Nanobody side chains at the surface of a GIY-YIG domain

The surface covered by this nanobody ran from a helix, across loops, to a stretch of strand, and mixed hydrophobic side chains with lysines and an arginine. It belonged to a GIY-YIG domain-containing protein from Flavobacteriaceae. All structures and binding effects here were computed, not measured.

The target sequence: MYFVYVLQSLKDGRLYKGMAEDVEERLIQHNRGENRSTKGFLPWKLVYSKGFTSRLEAREYEKYLKSGVGREFLRRIV

The starting nanobody: QVQLQESGGGLVQPGGSLRLSCAASGFTFRRSLMSWVRQAPGEGREWVSTINYDGDLTYYADSVKGRFTIARDNVKNTLYLLMDSLKSDDTAVYYCARYDASYNPTEYWGQGTQVTVSS

Co-folded model of the target and the binder:
């Protein structure tokens, strides 16, 4: 299973979109400052995830969430 | 069922101190990321502080950094917020929050405890 997930910074409310096989472990890594893109905005909470059996499908969905339409979708549910 | 019960709020003068407590049950407390959030009248909820599972990493909003200390007791399943040098801007209802990191994440909140800072 491959997950597309969205984190929200508790510091300033910005979103981060990523992919992982284990979202809980990845969130722990983010909050330990182990990711260059997210360490400036700690801590983060999980606000969305969606599972896929195909890595390709997960990657396509991640691209969608990073698009303008995907940002609009996230704005409505976050 | 997840239950979060805040206590320890009250009326204090500027410069005063309070210790808030949050009793937790219905989940594995020591495996949860725990936060304090506050809400002033007519305002949205404002994140205050977060503490990691083992208490080894703590995070603070800039507005409270250096004045507030978050702590946890994983034996008693209790979260604390030690508030020093209180200001009128700290007046709010303070909520204990748990963020679920499951595939369908949810936020859990207590009923809150009122903190009022005034002369």
């Amino acid at each position: 299973m491959y997950f597309v997930y969205v984190l929200q910074s508790l510091k300033d409310g910005r979103l981060y979109k990523g992919m992982a096989e284990d979202v809980e472990e990845r969130l722990i890594q983010h909050n330990r400052g182990e990711n260059r893109s997210t360490k400036g905005f700690l801590p983060w909470k999980l606000v969305y995830s969606k599972g896929f059996t195909s890595r390709l499908e997960a990657r396509e969905y991640e691209k969608y969430l990073k698009s303008g339409v995907g940002r609009e979708f996230l704005r409505r549910i976050v | 069922q997840v239950q979060l019960q805040e206590s320890g709020g009250g009326l204090v003068q500027p410069g005063g101190s309070l210790r808030l407590s949050c009793a937790a049950s219905g989940f594995t407390f020591r495996r949860s990321l725990m936060s304090w959030v506050r809400q002033a009248p007519g305002e949205g909820r404002e994140w205050v502080s977060t503490i990691n599972y083992d208490g080894d990493l703590t995070y603070y909003a800039d507005s409270v950094k250096g004045r507030f200390t978050i702590a946890r007791d994983n034996v008693k399943n209790t979260l604390y917020l030690l508030m020093d040098s209180l200001k009128s801007d700290d007046t709010a209802v303070y909520y204990c929050a748990r963020y679920d990191a499951s595939y369908n994440p949810t936020e859990y909140w207590g009923q809150g405890t009122q903190v009022t800072v005034s002369s």

Numbering ran sequentially along each chain, not by an antibody scheme. At the start, the binder's CDR2 met target I28, N31, R32, L42 and P43, while framework W47 covered target L10, K11 and P43. CDR3 lay along target K45 to S49 and reached F3 and L10. Each mutant carried swaps in the binder and was compared with the reference, the best design so far.

1. L33->F with P105->L was evaluated for binding, and the prediction was unfavorable. Binder P105 had rested against target L46, V47 and Y48, while L33 in CDR1 had only grazed target N31 and W44. The mutant could not be placed reliably, so the cause stayed open.

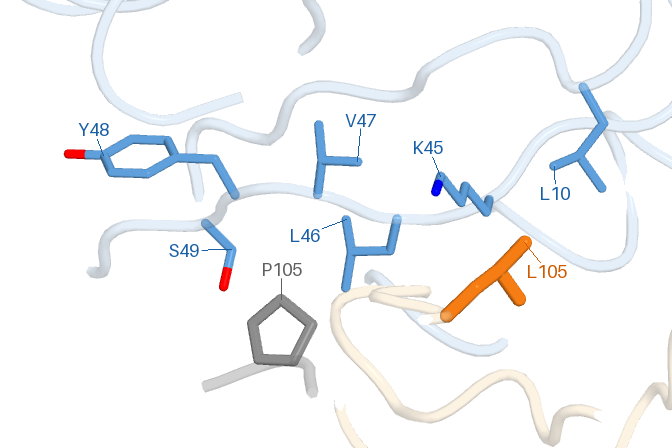
P105->L overlaid on the earlier pose near target L46, V47 and Y48, with the old side chain gray, the new orange and target residues blue. Here and below, any dashes link polar atoms that lie close in one sampled model; the text follows the consensus of the predictions, so the two can differ.

2. After N52->M and S102->G, predicted affinity was higher. Binder N52 had lacked a steady partner, whereas methionine lay against target I28 and N31. Position 102 brushed target L46 and S49 either way. A flexible, nonpolar chain reaching the helix was a plausible explanation, though neither swap was tested alone. Both entered the reference.

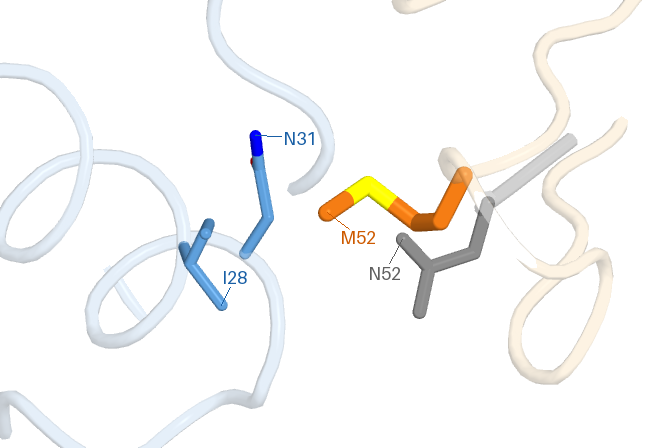
N52->M beside target I28 and N31.

3. With Y59->K and Y103->F, predicted binding weakened sharply. Binder Y59 had hydrogen-bonded to the target's N31 backbone and leaned on L42 and P43, while binder Y103 had met target F3. No dependable pose emerged. Lysine probably could not replace a ring and hydroxyl working together.

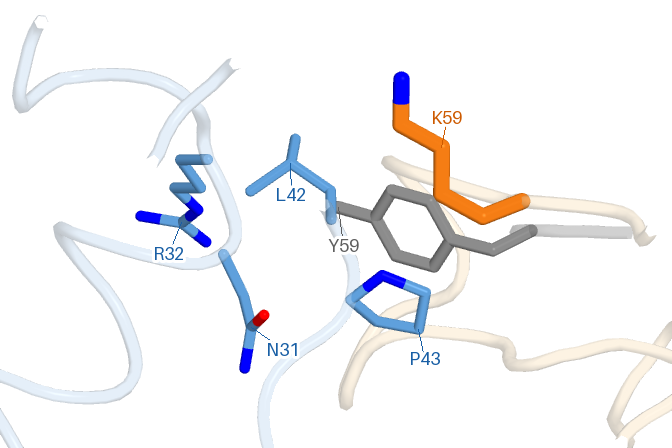
Y59->K near target N31, L42 and P43.

4. As for L57->W with Y59->R, the mutant was predicted to bind far more loosely. Binder L57 had touched target R32, and the new arrangement was uncertain. Again a positive side chain had replaced Y59, perhaps unwelcome near that target arginine.

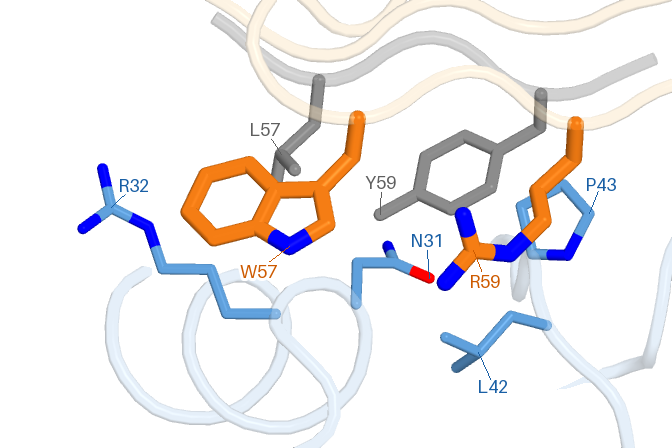
Y59->R and L57->W near target N31, R32, L42 and P43.

5. For R31->Y with Y103->L, the computed call was about unchanged, and the reference stayed. In CDR1, position 31 lost a faint contact with target E24. Leucine at 103 met target F3 as tyrosine had, suggesting that this contact needed no aromatic ring from the binder.

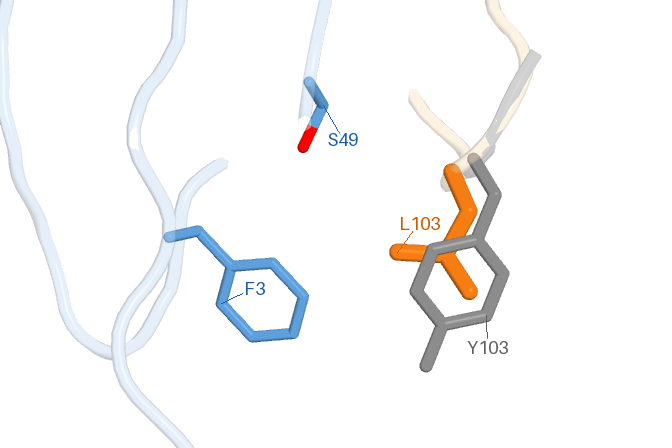
Y103->L beside target F3 and S49.

6. Following R31->Q and T50->R, modelled binding was greatly reduced. Binder T50 had sat against target P43, whereas R31 had only skimmed target E24. A long, charged arginine may not have fitted the threonine's space, but there was no trustworthy pose to check.

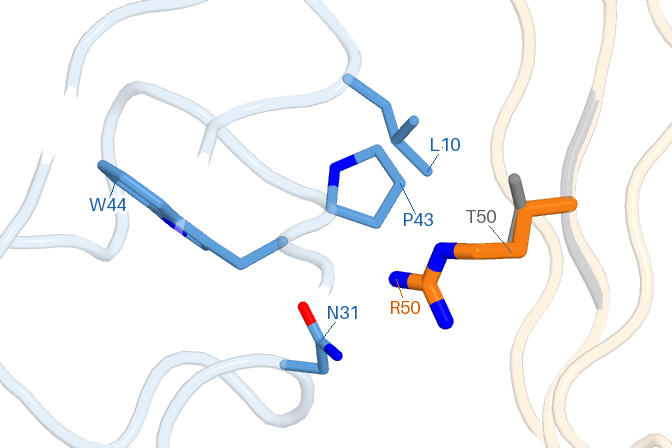
T50->R overlaid on the earlier pose near target L10, N31, P43 and W44.

7. G55->I with Y103->L was assessed, and the prediction was strongly favorable. Binder L103 kept the contact with target F3, yet I55 found no steady partner. Elsewhere, binder Y59 gained packing against target N31, and binder A101 against target L46. Since Y103->L had appeared in a neutral pair, replacing the flexible glycine may have helped by steadying CDR2. Both swaps were carried forward.

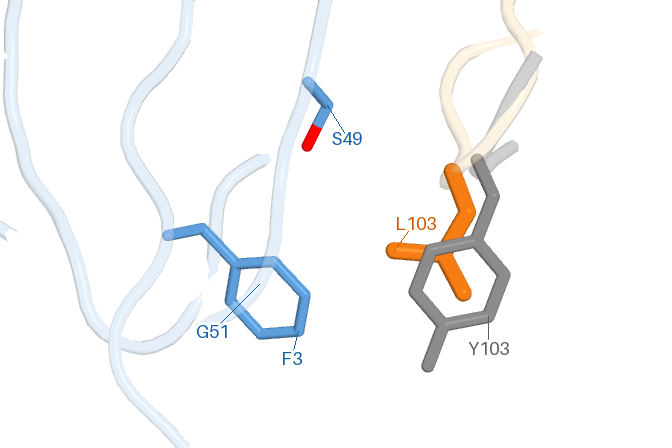
Y103->L beside target F3, S49 and G51.

8. After M52->N and L103->G, expected affinity was much lower. The swaps removed the side chains that had covered target I28, N31 and F3, and no convincing pose remained. Losing nonpolar surface in both CDR2 and CDR3 was a likely reason.

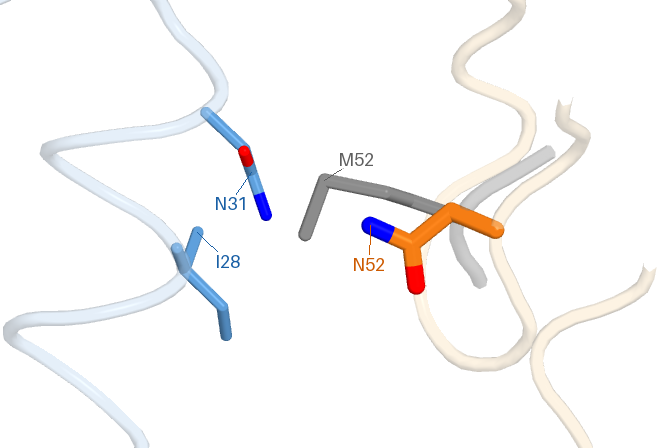
M52->N near target I28 and N31.

9. With T50->I and L103->Q, modelled binding weakened greatly. Isoleucine still met target P43, but glutamine left target F3 and only brushed S49. Binder W47 also lost target K11, and binder Y99 lost target L10, hinting that extra bulk at 50 disturbed the fit against the loops.

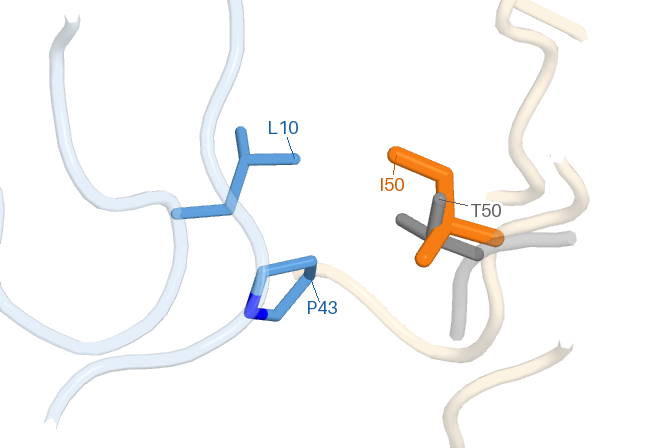
T50->I beside target L10 and P43.

10. As for P105->D with E107->V, this mutant was predicted to bind far more loosely. Aspartate gave up the proline's contacts with target L46, V47 and Y48, and valine could not keep the glutamate's salt bridge to target K45. Charge had apparently been added where it did not suit and removed where it did.

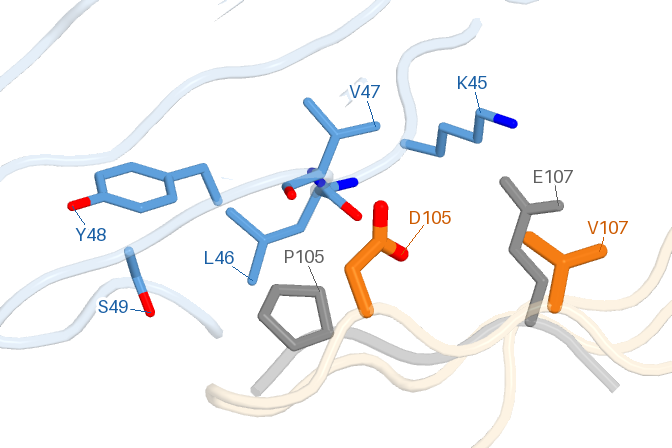
P105->D and E107->V along target K45 to S49.

11. For M52->N with E107->D, the computed call was much weaker than the reference. Aspartate preserved the bridge to target K45, but asparagine lost target I28 and scarcely reached N31. The packing gained by binder Y59 and A101 also disappeared. This pointed toward the methionine's value, without clearing the shorter acid.

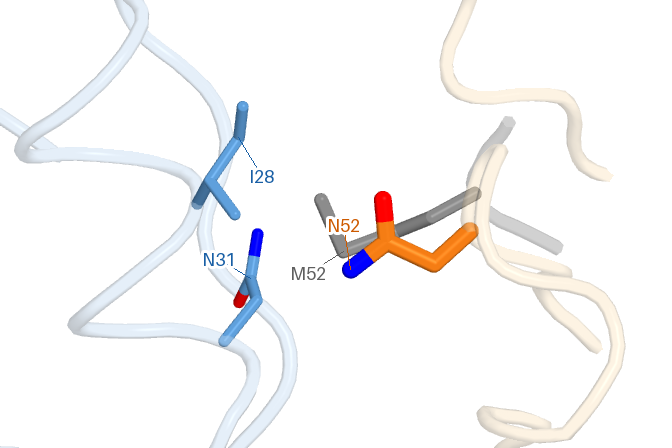
M52->N beside target I28 and N31.

12. Following T50->L and P105->F, predicted binding was sharply reduced. Leucine touched target L10 as well as P43, but phenylalanine retained only target V47 from the proline's partners. Binder Y53 gained target E24 while binder W47 lost target K11, as though the larger side chains had shifted the nanobody.

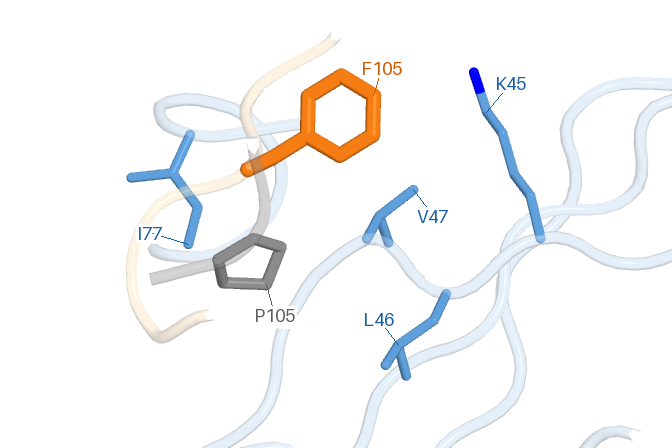
P105->F near target K45, L46, V47 and I77, with the old binder overlaid on the new pose.

13. L57->W with P105->I was evaluated, and the prediction was unfavorable. Tryptophan still met target R32, and isoleucine covered target L46 through S49. However, binder Y59 and A101 lost their packing against target N31 and L46, respectively. Wider local contact seemed to come at the expense of fit elsewhere.

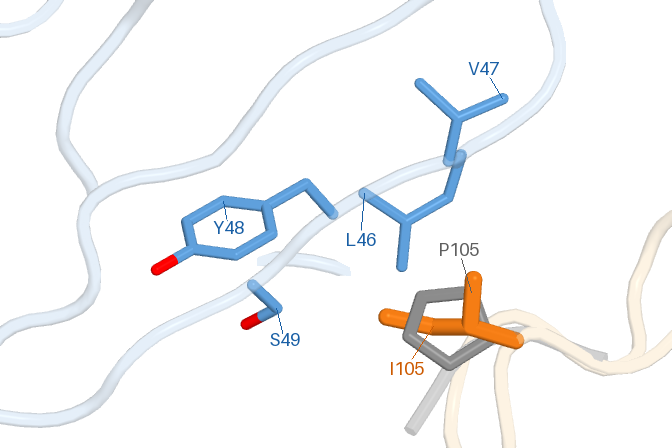
P105->I along target L46 to S49.

14. After L103->V and E107->D, computed affinity was lower. Valine fell short of target F3 and just grazed S49, while aspartate kept the bridge to target K45. Both side chains had become shorter, and either might have been responsible.

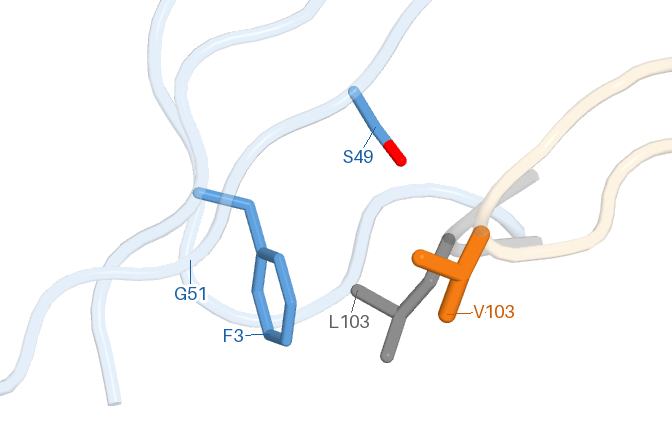
L103->V near target F3, S49 and G51.

15. With I55->G and T106->P, predicted binding weakened greatly. Neither position had a steady target contact, before or after. Binder R31 gained a salt bridge to target E24, binder A101 moved from target L46 to E24, and binder Y59 lost its packing on target N31. Glycine frees a backbone and proline restricts it, so altered loop shapes were a reasonable guess.

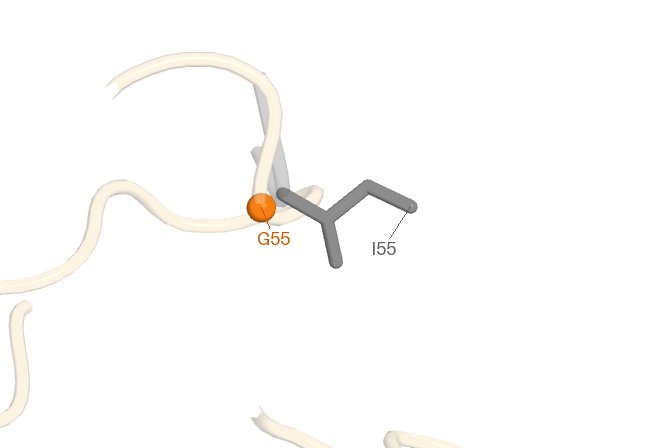
I55->G, with no target residue close enough to be drawn.

16. As for M52->P with P105->M, the mutant was expected to bind far more loosely. The original residues had engaged the target's helix at I28 and N31 and its strand at L46 to Y48. No reliable pose was found, possibly because adding one proline and removing another reshaped both binder loops.

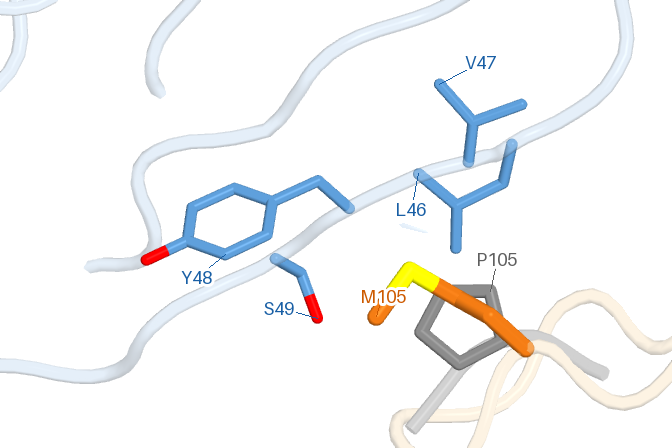
P105->M near target L46 to S49.

17. For Y53->L with L103->N, the computed call was improved binding. Position 53 lost its contact with target I28, and asparagine only skimmed target F3 and S49, while binder I55 now settled against target R32. CDR2 may have found a better seat, but the contacts did not fully explain the gain. This mutant became the reference.

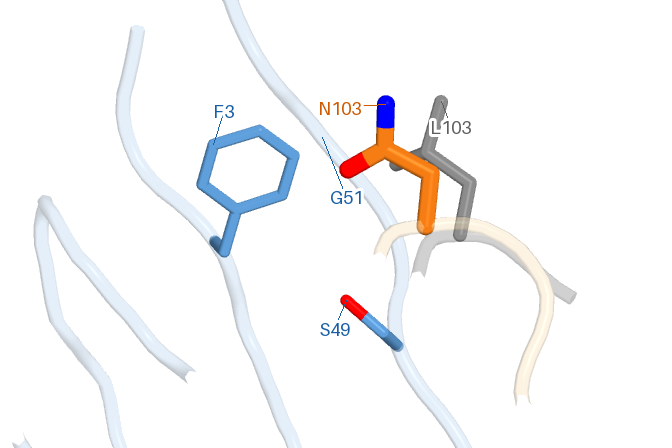
L103->N near target F3, S49 and G51.

18. Following D100->M and A101->L, predicted binding was essentially unaltered. Methionine brushed target L27 and L46, where aspartate had lacked a steady partner, and position 101 traded target L46 for E24 and L27. Binder N103 gained target V23, but binder P105 lost target Y48. Gains and losses apparently cancelled, and the reference stayed.

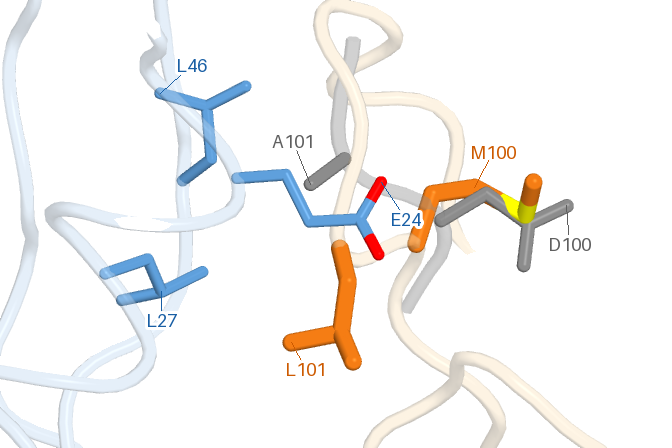
A101->L and D100->M beside target E24, L27 and L46.

The best design overall was mutant 17, carrying N52->M, Y53->L, G55->I, S102->G and Y103->N. It was predicted to bind far better than the start, with a confidently modelled interface.

Its sequence: QVQLQESGGGLVQPGGSLRLSCAASGFTFRRSLMSWVRQAPGEGREWVSTIMLDIDLTYYADSVKGRFTIARDNVKNTLYLLMDSLKSDDTAVYYCARYDAGNNPTEYWGQGTQVTVSS

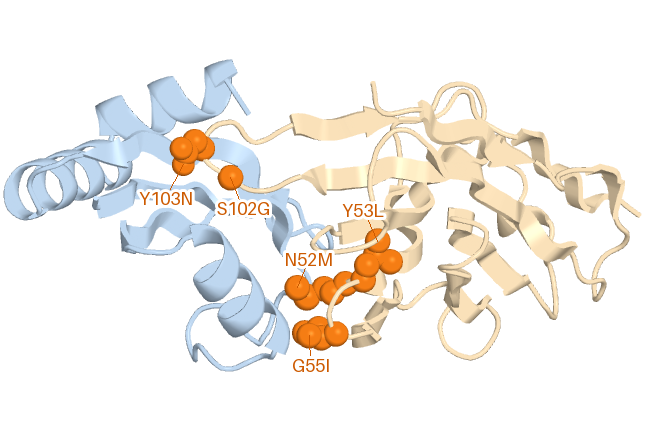
The final complex, with the target pale blue, the binder pale orange and side chains that differ from the start as orange spheres.

So what did this target want? Swaps always came in pairs, so lessons about single positions remained inferences. In the binder's CDR2, the predictions favored a small threonine at 50 against target P43, methionine at 52 against target I28 and N31, and aliphatic residues at 55 and 57 along target R32. They also favored tyrosine at 59, for both its packing and its hydrogen bond to the target backbone.

In CDR3, they favored proline at 105 on target L46 to Y48 and glutamate at 107 opposite target K45. Binder W47 and Y99, never varied, covered target L10 and nearby residues. Position 103 was more permissive, and firm contact with target F3 appeared dispensable. The predictions argued against bulk at 50, positive charge at 59, a return to asparagine at 52 or glycine at 55, and every replacement tried for the binder's P105.